Substitutions in a minibinder against bis(5'-nucleosyl)-tetraphosphatase

The target is bis(5'-nucleosyl)-tetraphosphatase [asymmetrical] from a Planctomycetota bacterium.

Target sequence: MSASLQFTPPPLPSLSESKISAAGLLLRRWHGGTDGHWRWLLVQNRKRGEWGFPKGHQDPGESLRETALRECAEETGIALLSIHEPPFELVYALPSGKAKQVAYFPARTSQERVVLSREHQAFAWLPRRDVRKRLIHDTLQKLFLAHVRSLE

Starting binder, 90 residues: DKKRRLPIFIAKFERFLKKAQNKIKKSGGSGGSRAAKLLKILKFALKMLKEAFKELDKSGSREEVNEIFDDAKSSIEDYVERLMSVLSKQ

Predicted starting complex, target first:
Amino acid sequence: MSASLQFTPPPLPSLSESKISAAGLLLRRWHGGTDGHWRWLLVQNRKRGEWGFPKGHQDPGESLRETALRECAEETGIALLSIHEPPFELVYALPSGKAKQVAYFPARTSQERVVLSREHQAFAWLPRRDVRKRLIHDTLQKLFLAHVRSLE
Amino acid sequence: DKKRRLPIFIAKFERFLKKAQNKIKKSGGSGGSRAAKLLKILKFALKMLKEAFKELDKSGSREEVNEIFDDAKSSIEDYVERLMSVLSKQ
Repeated sequence: MSASLQFTPPPLPSLSESKISAAGLLLRRWHGGTDGHWRWLLVQNRKRGEWGFPKGHQDPGESLRETALRECAEETGIALLSIHEPPFELVYALPSGKAKQVAYFPARTSQERVVLSREHQAFAWLPRRDVRKRLIHDTLQKLFLAHVRSLE
Repeated sequence: DKKRRLPIFIAKFERFLKKAQNKIKKSGGSGGSRAAKLLKILKFALKMLKEAFKELDKSGSREEVNEIFDDAKSSIEDYVERLMSVLSKQ
């Protein structure tokens, strides 16, 4: 079984230096009881104002799965969740010319309350269509859509 | 019944964390750094679980209790397994 799903072409010819250095969660929660729908948690970065999924850099000795869980707990206060595999991967170029990869794990929670870290200024639980509108990067939109298709 | 099982799970989890805390305190060093981070996350998870159970014990449906229990079991067991691996090695 593949350890990850890839849908973005490598950004640079030096891809032998490419490695996964961050991880996050495609964290969803069911809203509205029997006739409800899934909503995903997005957070807004305070410095850049961009919306995205909870994520962060891998600490020494962590697995990517550990990183995703830790960063979500630290950034949002959500620590009670079910995390699934395989992750989806997003690859992009850094200003240095090196490739960076982020592994996004599908996850589900019943925990609604969010306590943001100071790195973020806002959060939202958004249904599928609003997630797409809120995400400004095409590659992240495509990754999210792949995740949604895998749920069907 | 998961409503009856959740307090038992919380008690066992809390006891495990106390033992892990003591073991980290005795060992010290770099392995303790990773173990300390895992322990911090687990303590936070325990706090959230206790708070969720308190709210659900008063007014929660059986389905809500089951969801909390399943999520807690999933994430906590993953971190506990990892912590035990770090602490038991060599």

Every structure and effect here comes from comparing computed models of the complex, and none is measured.

Problem: Does I68S in the binder reduce predicted binding?

Solution: Yes, sharply. I68, in helix 3, only grazes the target's S110, yet with serine the model finds no reliable binding arrangement. So slight a contact hardly explains the loss; the hydrophobic bulk may instead support the binder's own packing. The starting design remains the current lead.

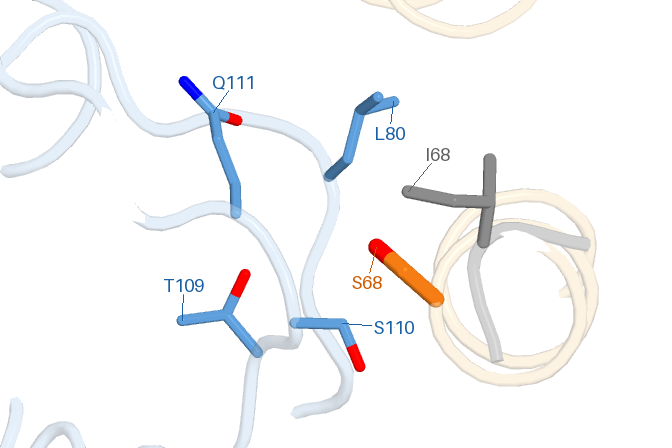
I68S near target L80, T109, S110 and Q111, with the old side chain gray, the new one orange and target residues blue. Here and below, any dashes link polar atoms that lie close in one sampled model; some don't hold up in repeat predictions, and the text doesn't count them.

Problem: How does Y79K change predicted affinity?

Solution: It lowers it greatly. Y79, in helix 3, rests against the target's L69 and hydrogen-bonds to the backbone of its R70. The lysine variant cannot be placed with confidence. Lysine probably replaces the ring's broad surface poorly, and it brings positive charge toward that arginine.

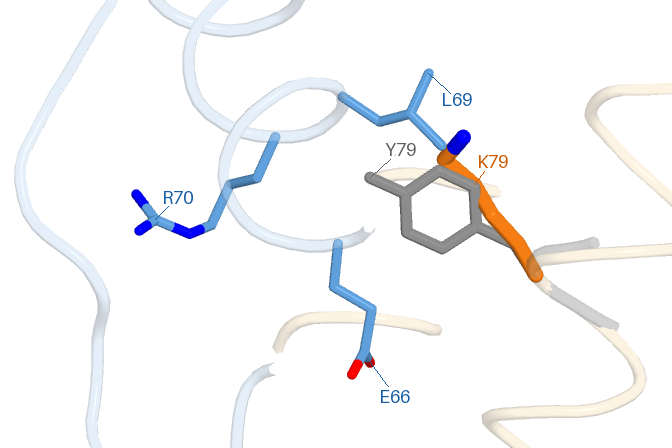
Y79K overlaid on the earlier pose, with target E66, L69 and R70.

Problem: What would you expect L49I to do to binding strength, if anything?

Solution: It is predicted to weaken it severely. L49, in helix 2, lies against the target's L80, and isoleucine leaves no dependable pose. Both residues are hydrophobic and equal in size, so the likely difficulty is shape: isoleucine branches closer to the backbone.

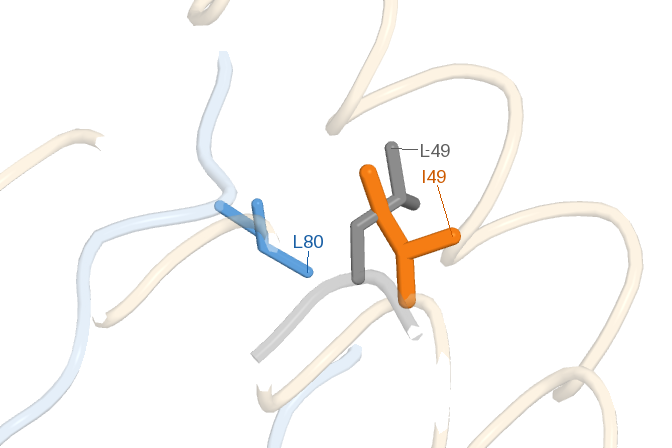
L49I beside target L80.

Problem: Does I68Y improve modelled binding, or is it a liability?

Solution: Neither; it is about neutral. Tyrosine reaches the target's L80, S110 and Q111, and binder E51 gains a salt bridge to target R113, without clear benefit. Taken with I68S, this suggests that position 68 needs bulk more than it needs target contacts. The current lead keeps I68.

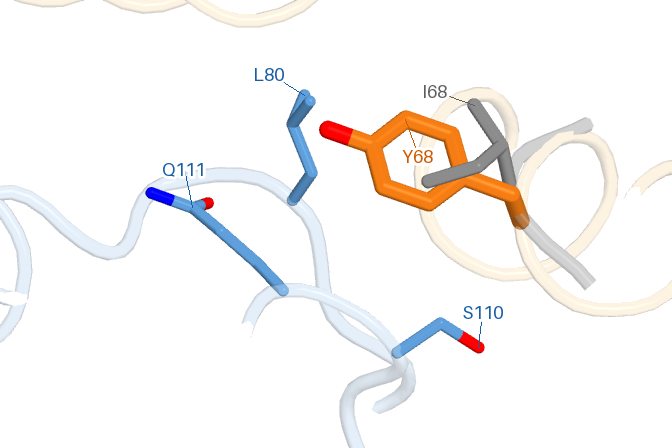
I68Y with target L80, S110 and Q111.

Problem: If you tried L49Y, what outcome would you anticipate?

Solution: A steep decline in predicted binding. Where leucine meets the target's L80, tyrosine yields no convincing complex. With both an isomer and a larger aromatic faring badly, this site appears closely fitted to leucine.

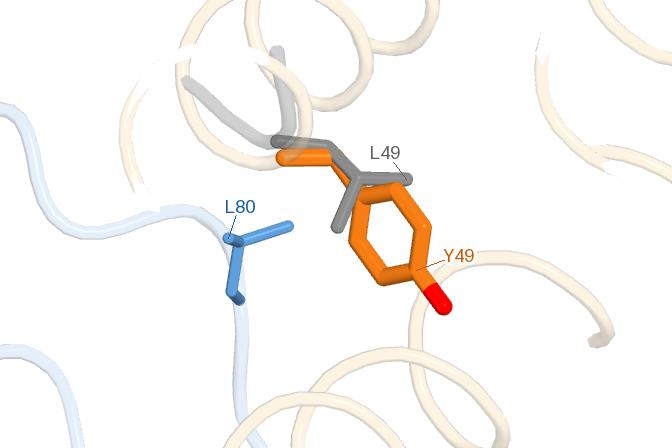
L49Y overlaid on the earlier pose, beside target L80.

Problem: What verdict would you give I41E?

Solution: Unfavourable; computed binding falls a long way. I41, in helix 2, leans on the target's R70. Glutamate might seem a natural partner for arginine, but the variant has no trustworthy pose. An arginine also offers a nonpolar stem, and covering that is probably what this position does.

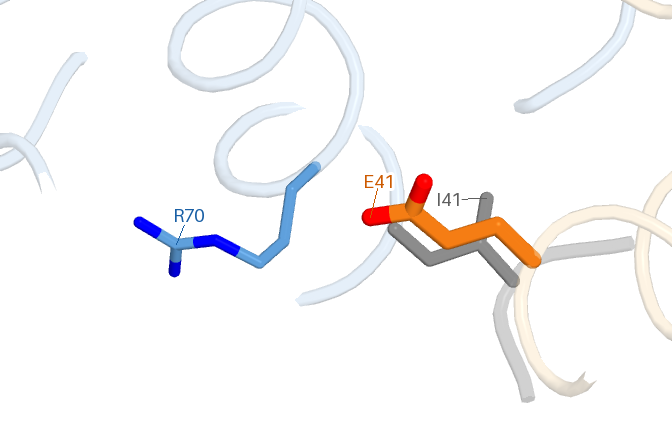
I41E overlaid on the earlier pose, beside target R70.

Problem: Does K37R reduce predicted binding?

Solution: No, it increases it. This helix 2 position keeps its salt bridge to the target's D59, although arginine comes close to the like charge of target R70. Elsewhere, binder M48 reaches target Q111 and binder R82 bonds to the backbone of target G61. Binder R34 shifts its backbone bond from target G61 to P60 and loses its salt bridge to E66, while binder S74 leaves target S82.

Arginine's broader charged group may engage the aspartate better, though so much rearrangement leaves the cause uncertain. This variant becomes the current lead.

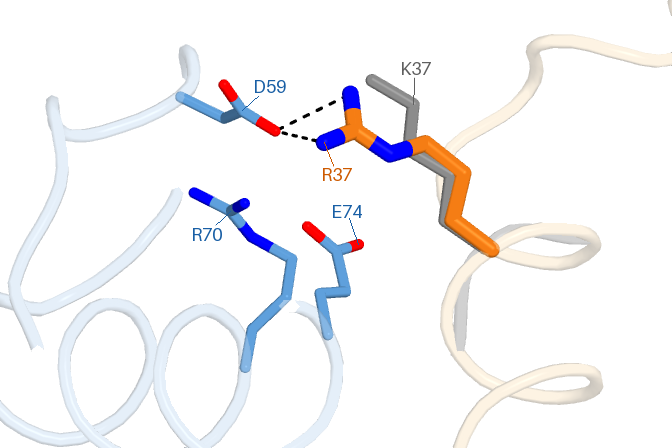
K37R with target D59, R70 and E74, the old binder overlaid on the new pose.

Problem: How does D78I change predicted affinity?

Solution: It raises it greatly. D78, in helix 3, forms a salt bridge with the target's R65 and touches its L69. Isoleucine gives up the bridge and keeps the L69 contact. Binder S74 returns to target S82 and binder S75 gains hydrogen bonds to the backbone of target L81, while binder R34 and D71 each lose a contact.

A nonpolar neighbour for L69 seems worth more than the ion pair, perhaps because a carboxylate is costly to shield from water. The current lead now carries K37R+D78I.

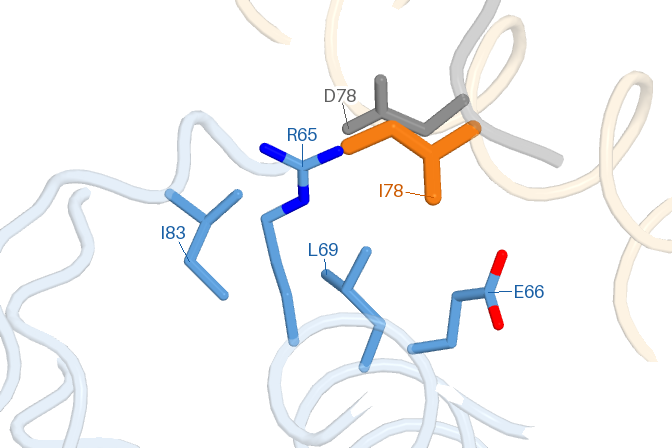
D78I among target R65, E66, L69 and I83.

Problem: What would you expect I78L to do to binding strength?

Solution: It is predicted to weaken it. Leucine touches the target's R65 as well as L69, so lost contact is not the explanation. Isoleucine's shape may simply fit this surface better, and I78 stays.

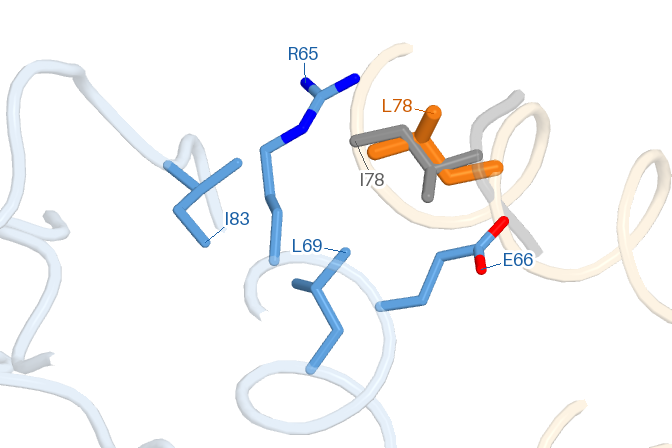
I78L among target R65, E66, L69 and I83.

Problem: Does S75G improve modelled binding, or is it a liability?

Solution: It is a serious liability. S75, in helix 3, nestles against the target's L81 and hydrogen-bonds to the backbone at A79 and L81. Glycine retains only the main-chain bond to L81. Binder R37 also cedes target D59 to binder R34, and binder I41 loses target R70. Removing the hydroxyl probably frees an anchor, and glycine may loosen the helix too.

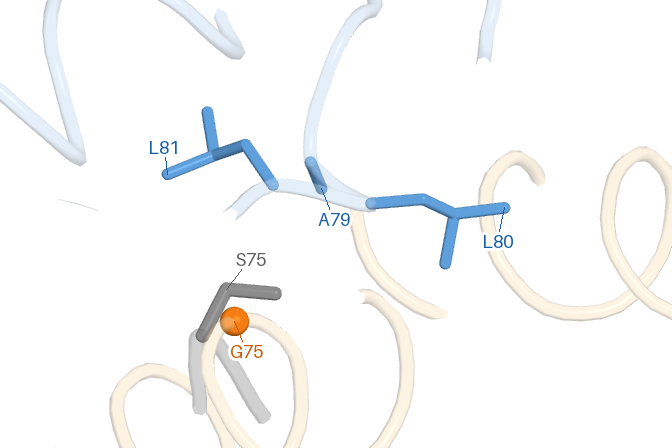
S75G with target A79, L80 and L81.

Problem: If you tried S75F, what outcome would you anticipate?

Solution: A large decline in predicted binding. The binder adopts a different pose, with phenylalanine against the target's E66, L69 and R70 instead of A79 and L81. The ring cannot make serine's side-chain hydrogen bonds and is probably too big for its place.

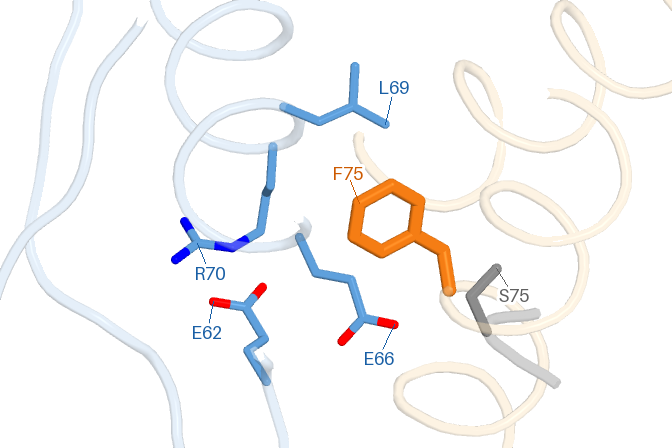
S75F with target E62, E66, L69 and R70, the old binder overlaid on the new pose.

Problem: What verdict would you give S75E?

Solution: Unfavourable; computed binding drops heavily, and no pose is well supported. Glutamate is polar, but it is longer than serine and cannot donate a side-chain hydrogen bond to the target's backbone carbonyls. Together, the variants at 75 point to a need for both small size and a hydroxyl.

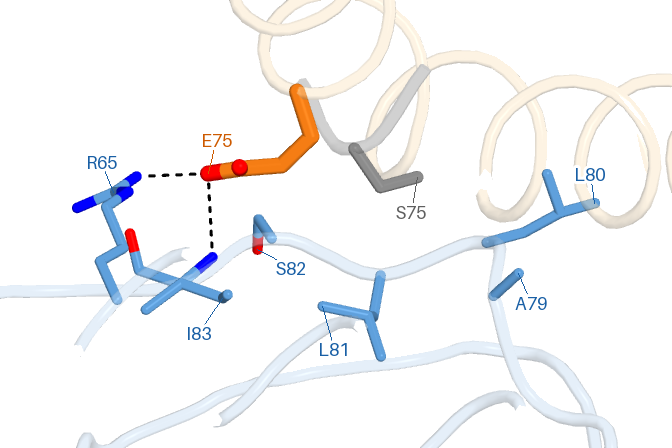
S75E near target R65, A79, L80, L81, S82 and I83.

Problem: Does D71Q reduce predicted binding?

Solution: Yes, it does. In the current lead, D71 of helix 3 touches the target's L81, hydrogen-bonds to S82 and S110, and forms a salt bridge with R108. Glutamine keeps the L81 and S110 interactions and adds contact with T109, but loses S82 and R108. Binder E67 picks up target R108 and S110, apparently without making up the difference. A short, charged side chain seems better suited here.

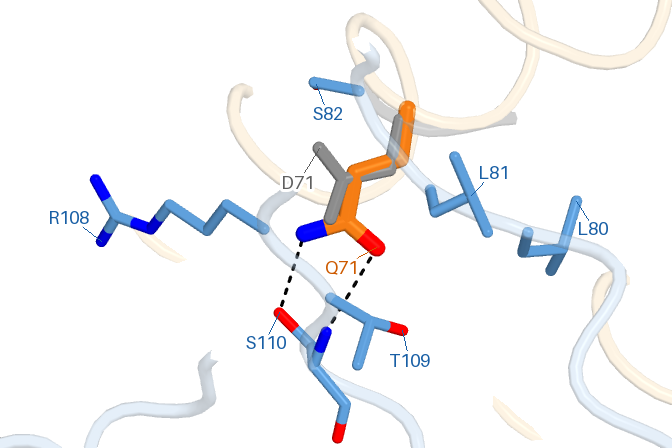
D71Q with target L80, L81, S82, R108, T109 and S110.

Problem: How does L38W change predicted affinity?

Solution: It raises it. L38, in helix 2, has no consistent contact with the target, whereas tryptophan spreads across its E62, E66 and R70. The wide ring plausibly covers the nonpolar stems of these charged residues.

Binder R37 now rests on target R70, and binder S74 and Y79 gain bonds to the backbone of target I83 and A79, respectively. Binder M48, D71 and S75 each give up an interaction. L38W joins the current lead.

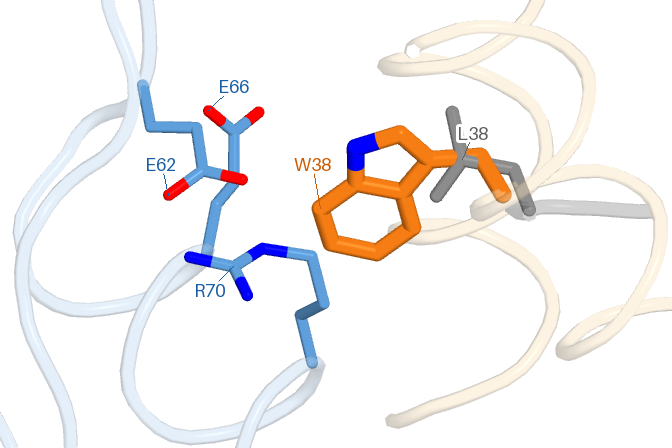
L38W with target E62, E66 and R70.

Problem: What would you expect A45Y to do to binding strength?

Solution: It is predicted to weaken it greatly. A45, in helix 2, just brushes the target's A79 and L80. Tyrosine contacts both more fully, and binder M48 regains target Q111, but binder R37 loses its packing on target R70 and binder I76 parts from target L80. The ring may act as a wedge where alanine lets the surfaces close.

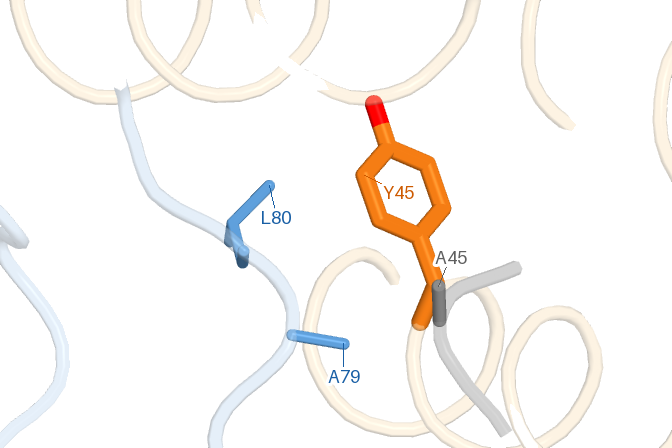
A45Y beside target A79 and L80.

The best design overall carries K37R+L38W+D78I. It has a confidently modelled interface and is predicted to bind far better than the starting binder.

Final sequence: DKKRRLPIFIAKFERFLKKAQNKIKKSGGSGGSRAARWLKILKFALKMLKEAFKELDKSGSREEVNEIFDDAKSSIEIYVERLMSVLSKQ

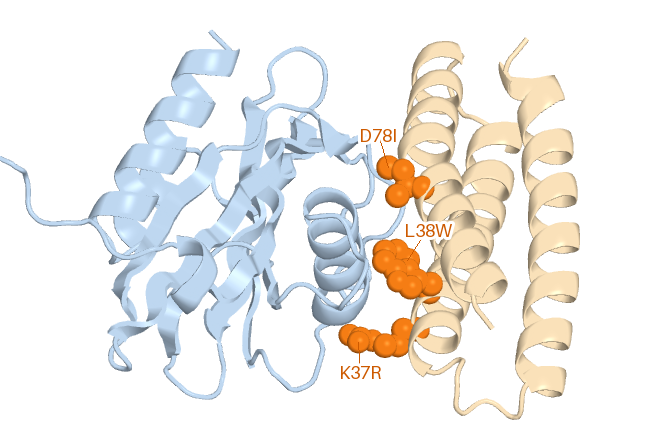
The final complex, with the target pale blue, the binder pale orange and the substituted side chains as orange spheres.

What does this target want from a binder? Along its helix from R65 to E74, the predictions favor nonpolar and aromatic cover, even over charged residues: binder W38, I41, I78 and Y79. Around the target's L80, they favor closely fitting hydrophobic side chains, with leucine at binder position 49 alongside M48 and I76. Position 45 does better small, while 68 accepts bulky isoleucine or tyrosine.

The favored polar contacts are specific: binder R37 with target D59 and E74, binder S75 with the backbone of target A79 and L81, and binder D71 with target S82 and R108. Binder R82 pairs with target E66, though no variant tests it.

The predictions argue against glutamate at 41, lysine at 79, aspartate at 78, serine at 68, a large ring at 45, and trading away L49, D71 or S75. Even exchanging leucine and isoleucine is costly at 49 and 78, so fit appears to matter more than added contact alone.